The target was a DUF2493 domain-containing protein from Actinomycetes, or possibly one domain of it, with this sequence: MRILVTGSRYWSDEDAVHRALVTYSRRGDVIVHGACPTGADAIADWWAIGNGRDVERHPALWRVHGKAAGPMRNRQMVELGADLVLAFPLGPSTGTRGCMAVAEAAGLRVLNLGDAS

The binder was a nanobody, which began as: QVQLVESGGGSVQAGGSLRLSCAASGNIGDDYVVGWFRQAPGKEREGVAALFIESGSTYYADSVKGRFTVSLDNAKNTVYLQMNSLKPEDTALYYCAAWDFRVSPIISSRGIPSYWGQGTQVTVSA

Folding the sequences together gives this model.
């Protein structure tokens, strides 16, 4: 399966991300994320490497697209498709909630495992 | 082009401490993550701890949280794993690994770390 992780760069509850990936993924699944070096992306990345999941990283091209880089990267990830989206929004978390909305509009299954909207 | 060399392994009794070192010969840029992994006889390799160089963020497997600490000495280009309150279950061959967290383009990378050390043995006696 392809499992897209999206979440706040301020997400600090490591166990929540770990439990979600244990519950919804298997060895050999691909964990797809936006390559933020903090928060849910960082937690998912190193956990996946240590627990037999493959990783697909989609860093935003900030120098090329400026403020639009994050939203563009999120749309690109969603357009490549996923079997499941695991979302970890924290507070307003406009980037994460934007990614959730794009994924929902594309018909992907989205589980919100963070703060309610 | 990065070579990693682990050192500091050895034998200790339960409750003891060891500090492992992972010295890099080459440029570990800000885009790198350094991880510690371990493999016990007859078991799969598993993640122990990770340090994201750019953010300074550290992460730990549940089994070592509160007992192990990962840190970086930039001047020596070396990552350390401080292991306290060691248990017999911590007995394993310990590896450091480094990978570029900022891999671009969109085309999937495998997620296997780019550089691996040779490993250093840690043995914890009851």
């Amino acid at each position: 399966m392809r499992i897209l992780v999206t979440g706040s760069r301020y997400w600090s509850d490591e166990d929540a991300v770990h439990r979600a990936l244990v519950t919804y993924s298997r060895r050999g699944d691909v964990i797809v994320h936006g390559a933020c070096p903090t928060g849910a992306d960082a937690i998912a990345d190193w956990w996946a490497i240590g627990n037999g999941r493959d990783v697909e990283r989609h860093p935003a091209l900030w120098r090329v697209h400026g403020k639009a880089a994050g939203p563009m990267r999120n749309r690109q990830m969603v357009e490549l498709g996923a079997d499941l989206v695991l979302a970890f929004p924290l507070g307003p978390s406009t980037g994460t909630r934007g990614c959730m909305a794009v994924a929902e509009a594309a018909g992907l299954r989205v589980l919100n495992l963070g703060d309610a909207s | 082009q990065v070579q990693l060399v682990e050192s500091g392994g050895g034998s200790v009794q339960a409750g003891g401490s060891l500090r492992l070192s992972c010295a890099a010969s080459g440029n570990i840029g800000d885009d790198y993550v350094v991880g510690w992994f371990r493999q016990a006889p007859g078991k799969e390799r598993e993640g122990v701890a990770a340090l994201f160089i750019e953010s300074g963020s550290t992460y730990y497997a549940d089994s070592v949280k509160g007992r192990f600490t990962v840190s970086l000495d930039n001047a020596k280009n070396t990552v350390y794993l401080q292991m306290n309150s060691l248990k017999p279950e911590d007995t394993a061959l310990y590896y450091c690994a480094a990978w570029d967290f900022r891999v671009s383009p969109i085309i999937s990378s495998r997620g296997i770390p780019s550089y691996w050390g040779q490993g250093t043995q840690v043995t914890v006696s009851a």

Residues are numbered sequentially along each chain, not by an antibody scheme. The site on the target comprised a helical surface bearing Glu14, Ala42, Ile43, Asp45, Trp46 and Ile49, an adjoining loop from Ala35 to Gly39, and strand residues His33 and Asp54 to Arg57. Every structure and outcome described here was computed rather than measured. Each step edited the best binder so far, termed the reference, and was compared with it.

The first step changed Tyr59 to Ile in CDR2, and Arg102 to Gln and Ser104 to Arg in CDR3. On the target, Tyr59 had rested against Glu14, Ala42, Ile43 and Trp46, Arg102 had met Pro37, and Ser104 had grazed Pro59. Of the two designs, the reference was the better predicted binder. Ile59 kept the same partners and Arg104 lay against the target's Pro59, but Gln102 had no stable contact and the framework lost its hydrogen bond to the target's Gly50. No single edit could be blamed.

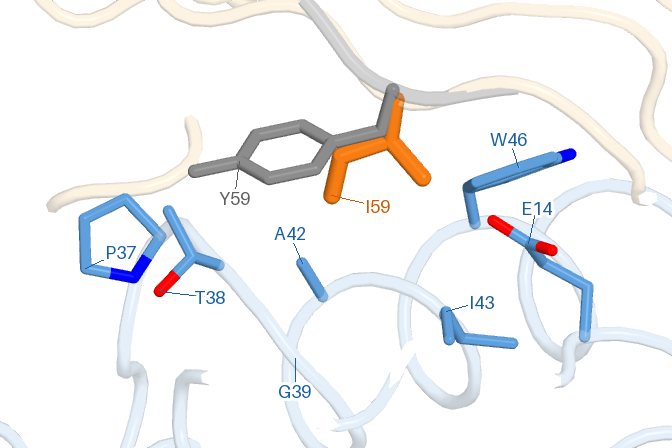
Tyr59 to Ile near target Glu14, Ala42, Ile43 and Trp46, with the old side chain gray, the new one orange and target residues blue. These views use one predicted model apiece and draw its polar contacts as dashes; some don't hold up in repeat predictions, and the text doesn't count them.

The second step changed only Tyr59 to Asn, at the same helical patch. The predicted verdict was much worse binding. No reliable pose emerged, plausibly because a short, polar amide could not cover a largely nonpolar surface.

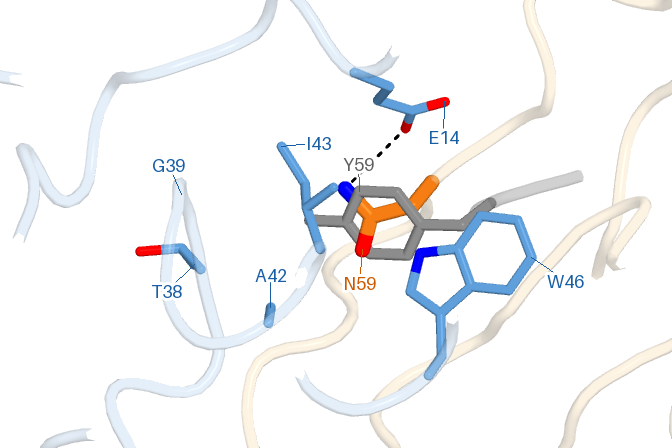
Tyr59 to Asn, with target Glu14, Ala42, Ile43 and Trp46.

The third step combined Ile53 to Leu in CDR2 with Phe101 to Tyr and Ile107 to Thr in CDR3. Neither isoleucine had held a contact, whereas Phe101 had sat among the target's His33, Ala35, Cys36, Pro37 and Asp45. In short, better binding was predicted, and the variant became the reference. Tyr101 kept those neighbours, reached the target's Arg57 and hydrogen-bonded to its Cys36 backbone. Leu53 made no lasting contact, Thr107 brushed the target's Asp54, and the binder's Trp99 lost its hydrogen bond to Asp45. The added hydroxyl was a plausible source of the gain, but it was not tested alone.

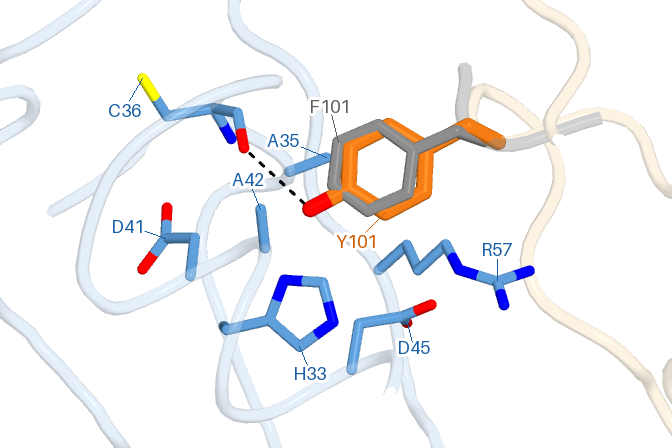
Phe101 to Tyr, with target His33, Ala35, Cys36, Asp45 and Arg57.

The fourth step changed Val103 to Thr in CDR3, where the valine had made a backbone hydrogen bond to the target's Arg57. The edit was about neutral for predicted affinity and was not kept. Thr103 only skimmed the target's Pro59, and both this bond and the one from the binder's Ser104 to Arg57 disappeared, suggesting that they were not decisive by themselves.

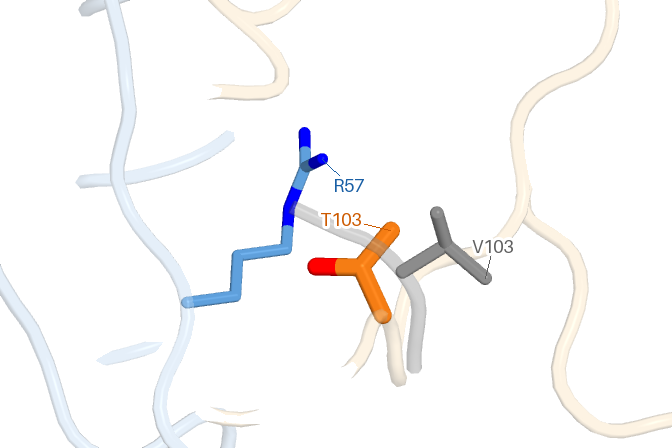
Val103 to Thr beside target Arg57.

The fifth step changed Phe52 to Arg and Ser55 to Arg in CDR2, along with Tyr101 to Phe. Phe52 had covered the target's Ala42, while Ser55 and Tyr101 had hydrogen-bonded to the backbone of its Pro37 and Cys36, respectively. Modelling placed the variant far below the reference. Arg52 bonded to the Pro37 backbone but left Ala42, Arg55 found no stable partner, and Phe101 lacked the bond to Cys36. Exchanging nonpolar cover for charge may have contributed, though the effects were not separable.

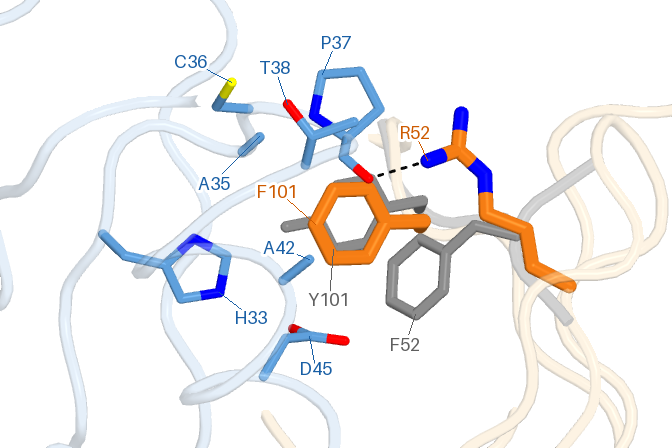
Tyr101 to Phe and Phe52 to Arg, with target His33, Cys36, Pro37, Ala42 and Asp45.

The sixth step changed Ile106 to Pro, at a CDR3 position with no persistent target contact. This appeared to leave predicted affinity far higher, and the variant became the reference. Pro106 made no contact either, but the binder's Trp99 regained its hydrogen bond to the target's Asp45, and its Arg110 settled against the target's Asp54. Proline restricts the backbone, so it may have held the loop in a shape suited to the site.

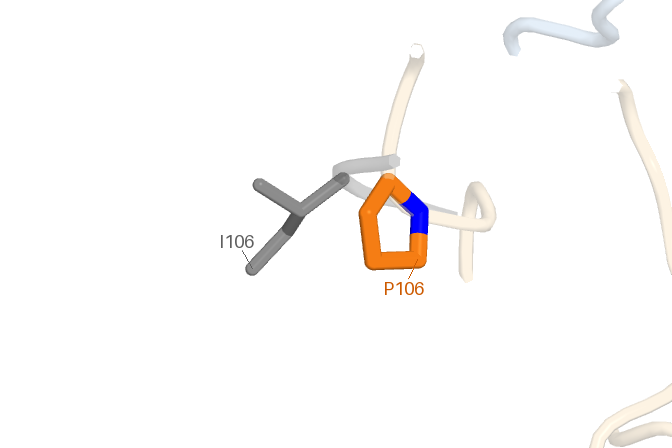
Ile106 to Pro, with no target residue near enough to draw.

The seventh step changed the neighbouring Pro105 to Gly, removing a ring that had rested on the target's Val55. The reference was predicted to be the better binder of the pair. Gly105 only brushed the target's Glu56 and Arg57, and the binder's Val103 lost its backbone bond. Glycine probably cost both nonpolar contact and loop stiffness.

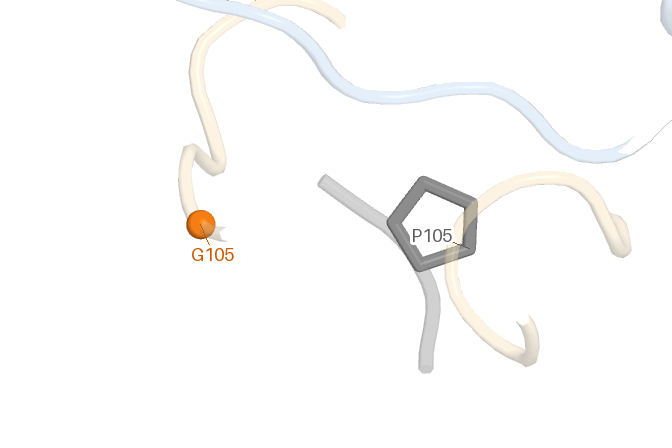
Pro105 to Gly, with no target residue within drawing range.

The eighth step changed Thr107 to Ser, Arg110 to Thr and Gly111 to Asp in CDR3. Thr107 had no regular partner, Arg110 had lain against the target's Asp54, and Gly111 had grazed its Ile49, Arg53 and Asp54. The computed verdict was weaker binding. None of the new residues held a contact, and the binder's Pro113 left the target's Ile49. Removing a positive charge and adding a negative one near Asp54 may have been unfavourable.

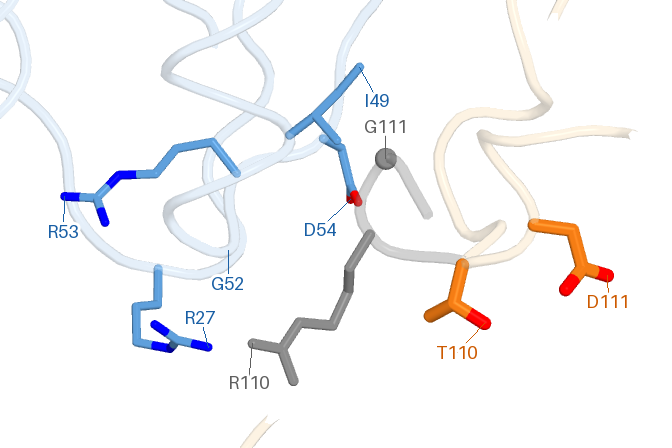
Arg110 to Thr and Gly111 to Asp, with target Ile49, Arg53 and Asp54.

The ninth step changed Ser55 to Arg alone. The serine had touched the target's Pro37 and hydrogen-bonded to its backbone. The prediction, in brief, was poorer binding. Arg55 lay against the target's Thr38 instead, its long side chain apparently unable to reproduce the close-range bond.

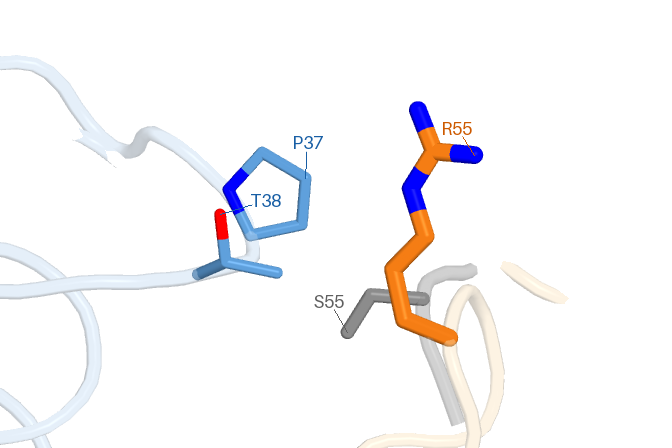
Ser55 to Arg, with target Pro37 and Thr38.

The tenth step changed Glu54 to Ile in CDR2, where the glutamate had also leaned on the target's Pro37. The edit reduced predicted affinity. Ile54 retained that contact, so the contacts did not explain the decline.

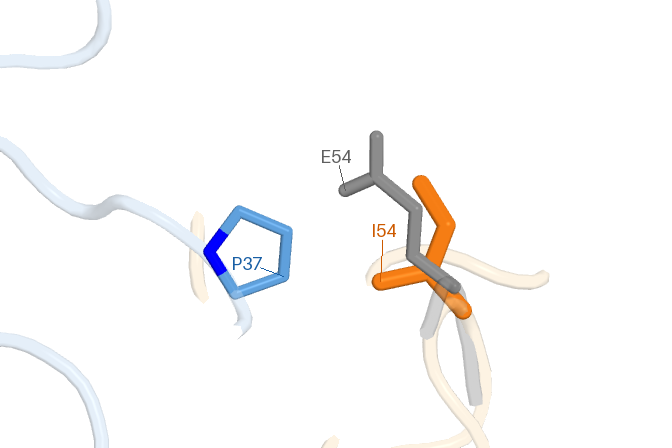
Glu54 to Ile beside target Pro37.

The eleventh step changed Tyr59 to Ile, now alone, over the target's Glu14, Ala42, Ile43 and Trp46. The computation ranked it far beneath the reference. Ile59 met the same residues, but the binder's Glu54 left the target's Pro37, and its Asp62 approached the like-charged Glu14 of the target. A broad aromatic ring probably fitted this patch better than a branched chain could.

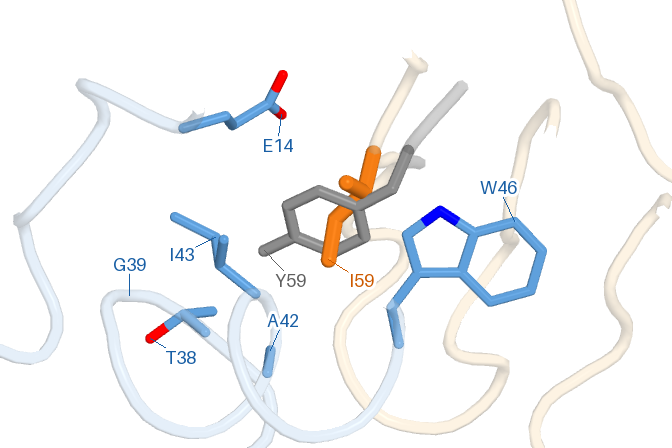
Tyr59 to Ile, with target Glu14, Ala42, Ile43 and Trp46.

The twelfth step changed Ser104 to Asp. The serine had lain against the target's Glu56 and hydrogen-bonded to its Arg57 backbone. Predicted affinity seemed to end up lower. Asp104 held no contact, and the binder's Val103, Pro105 and Arg110 all lost their holds on the strand. Repulsion from Glu56 may have displaced the loop.

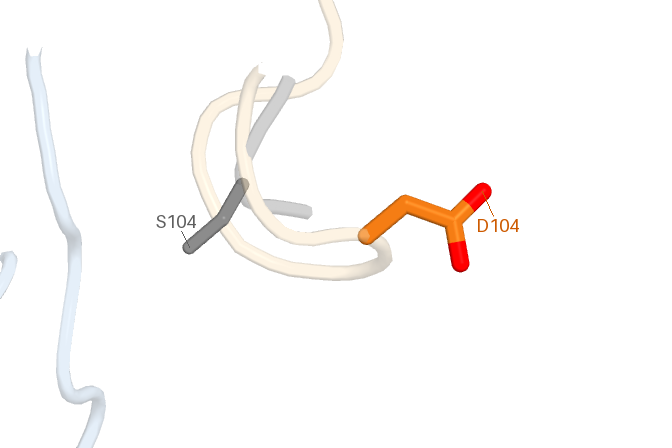
Ser104 to Asp, with no target residue close enough to show.

The thirteenth step changed Trp99 to Glu, Val103 to Trp and Ser104 to Pro. Trp99 had hydrogen-bonded to the target's Asp45 and covered its Ile49, while the other two had bonded to its Arg57. Between the two designs, the reference was by far the better predicted binder. Glu99 formed a salt bridge with Arg57, but Trp103 had no stable partner, Pro104 scarcely reached Arg57, and contacts with the target's Asp54 and Val55 vanished. The new ion pair apparently could not offset these combined losses.

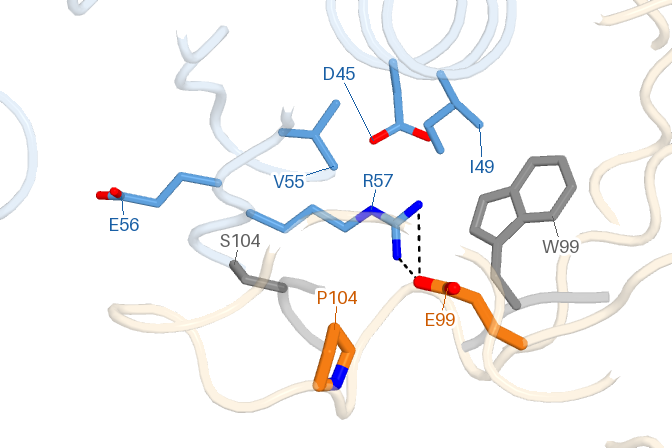
Trp99 to Glu and Ser104 to Pro, with target Asp45, Ile49, Glu56 and Arg57.

The fourteenth step changed Phe52 to Trp, Ser55 to His and Ser104 to Thr. On the target, these had engaged Ala42, Pro37, and Glu56 with Arg57, respectively. The modelled verdict was worsened binding. Trp52 added contacts with the target's Pro37 and Trp46, and His55 preserved the Pro37 hydrogen bond. However, Thr104 only skimmed the target's Arg57 and Pro59, and the binder's Pro105 left Val55. Losses along the strand may have outweighed the wider CDR2 contact.

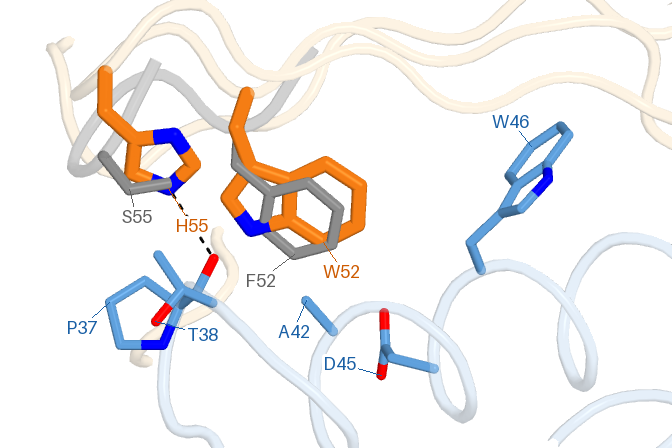
Phe52 to Trp and Ser55 to His, with target Pro37, Thr38, Ala42 and Trp46.

The fifteenth step changed Tyr59 to Asn, Tyr101 to Phe and Pro106 to Val. Tyr59 had covered the helical patch, Tyr101 had bonded to the target's Cys36, and Pro106 had held no contact. Put briefly, much weaker binding was expected. Asn59 retained only the target's Trp46, Phe101 kept its neighbours without the hydrogen bond, and Val106 grazed the target's Val55 and Glu56. Asn59 had been very costly alone, so the share of the other edits remained unclear.

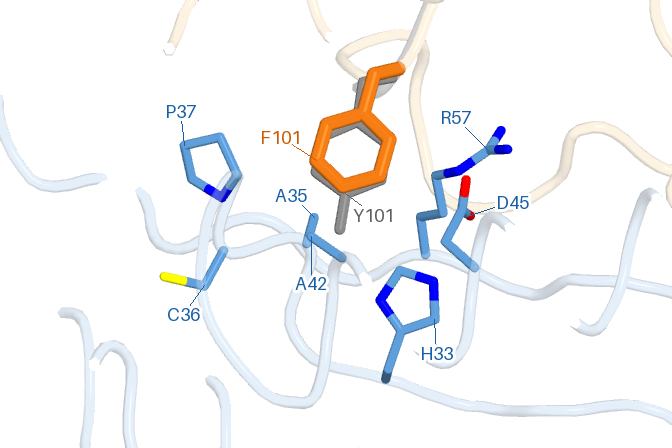
Tyr101 to Phe, with target His33, Cys36, Pro37, Asp45 and Arg57.

The sixteenth step changed Tyr101 to Gly, Arg102 to Asn and Arg110 to Phe. Tyr101 had filled the space between the target's His33, Pro37 and Asp45, Arg102 had brushed its Pro59, and Arg110 had met its Asp54. The edits greatly reduced predicted affinity. The variant had no dependable pose; loss of the well-packed ring was a likely, though unisolated, cause.

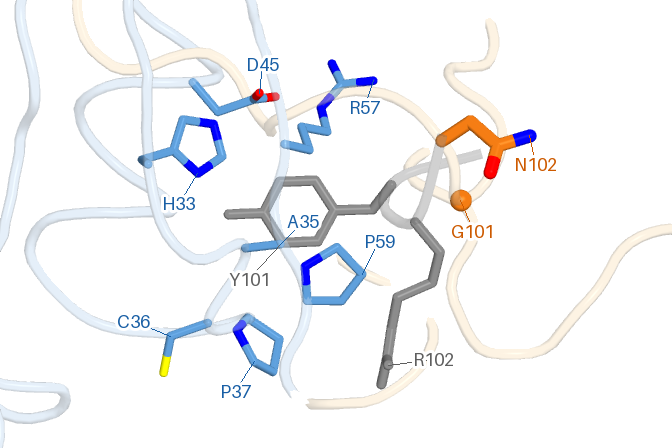
Tyr101 to Gly and Arg102 to Asn, with target His33, Cys36, Pro37, Asp45 and Pro59.

The seventeenth step changed Ser109 to Ile, at a CDR3 position without a stable contact. Modelling put the variant below the reference. Ile109 grazed the target's Val55 and Glu56, and the binder's Arg110 gained a backbone bond to Val55. Meanwhile Pro105 shifted from Val55 to Glu56, and Val103 and Ser104 lost their bonds to Arg57. The added bulk seemed to have reseated the loop less favourably.

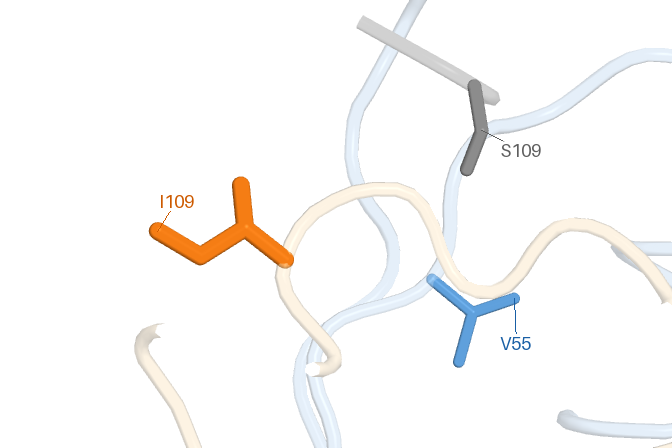
Ser109 to Ile beside target Val55.

The eighteenth step changed Phe52 to Ile, where the ring had covered the target's Ala42. This appeared to leave predicted affinity far lower. Ile52 touched both Ala42 and Pro37 on the target, so lost partners could not explain the result; the flat shape of phenylalanine may have mattered.

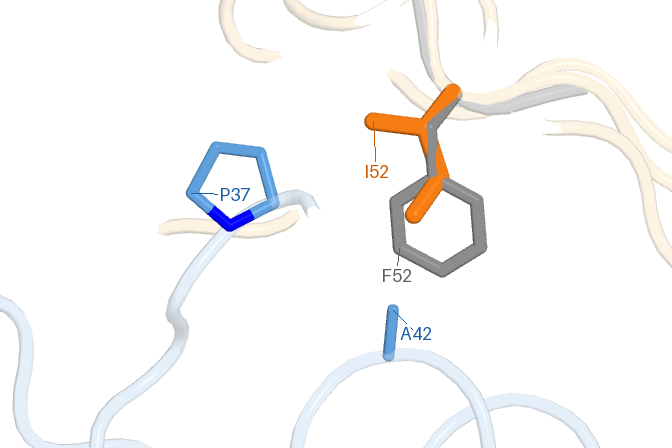
Phe52 to Ile, with target Pro37 and Ala42.

The best design was therefore that of the sixth step, carrying Leu53, Tyr101, Pro106 and Thr107. Its interface was modelled with confidence, and it was predicted to bind far better than the starting nanobody. Its sequence was: QVQLVESGGGSVQAGGSLRLSCAASGNIGDDYVVGWFRQAPGKEREGVAALFLESGSTYYADSVKGRFTVSLDNAKNTVYLQMNSLKPEDTALYYCAAWDYRVSPPTSSRGIPSYWGQGTQVTVSA

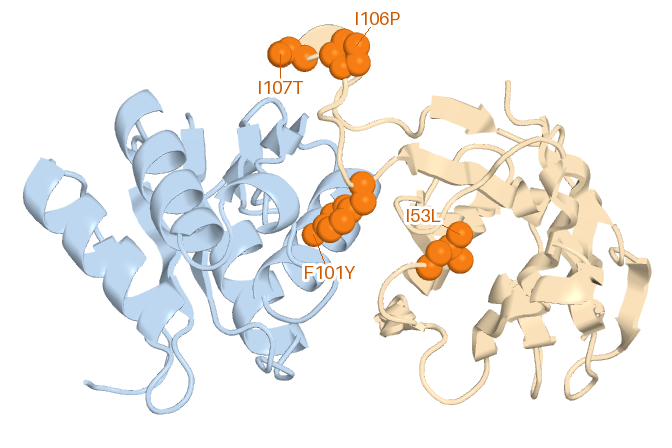
The final complex, with the target pale blue, the binder pale orange and side chains differing from the start as orange spheres.

Overall, the predictions favoured aromatic binder residues against the target's helical surface and adjoining loop. Tyr59 over Ile43 and Trp46, and Phe52 over Ala42, had the clearest support, since single replacements were very costly. Tyr101 at the Cys36 backbone and Trp99 across Asp45 and Ile49 also carried the interface, although neither was edited alone. Beside the target's Pro37, the predictions preferred the hydrogen-bonding Ser55 to arginine, and Glu54 to isoleucine.

Along the target's strand, they favoured a CDR3 with Pro105 resting on Val55, Pro106 probably stiffening the loop, small uncharged Ser104 beside Glu56, and Arg110 near Asp54. The changes to avoid were aliphatic or small polar replacements for the CDR2 rings, negative charge facing the acidic strand residues, glycine at binder position 105 and added bulk at position 109.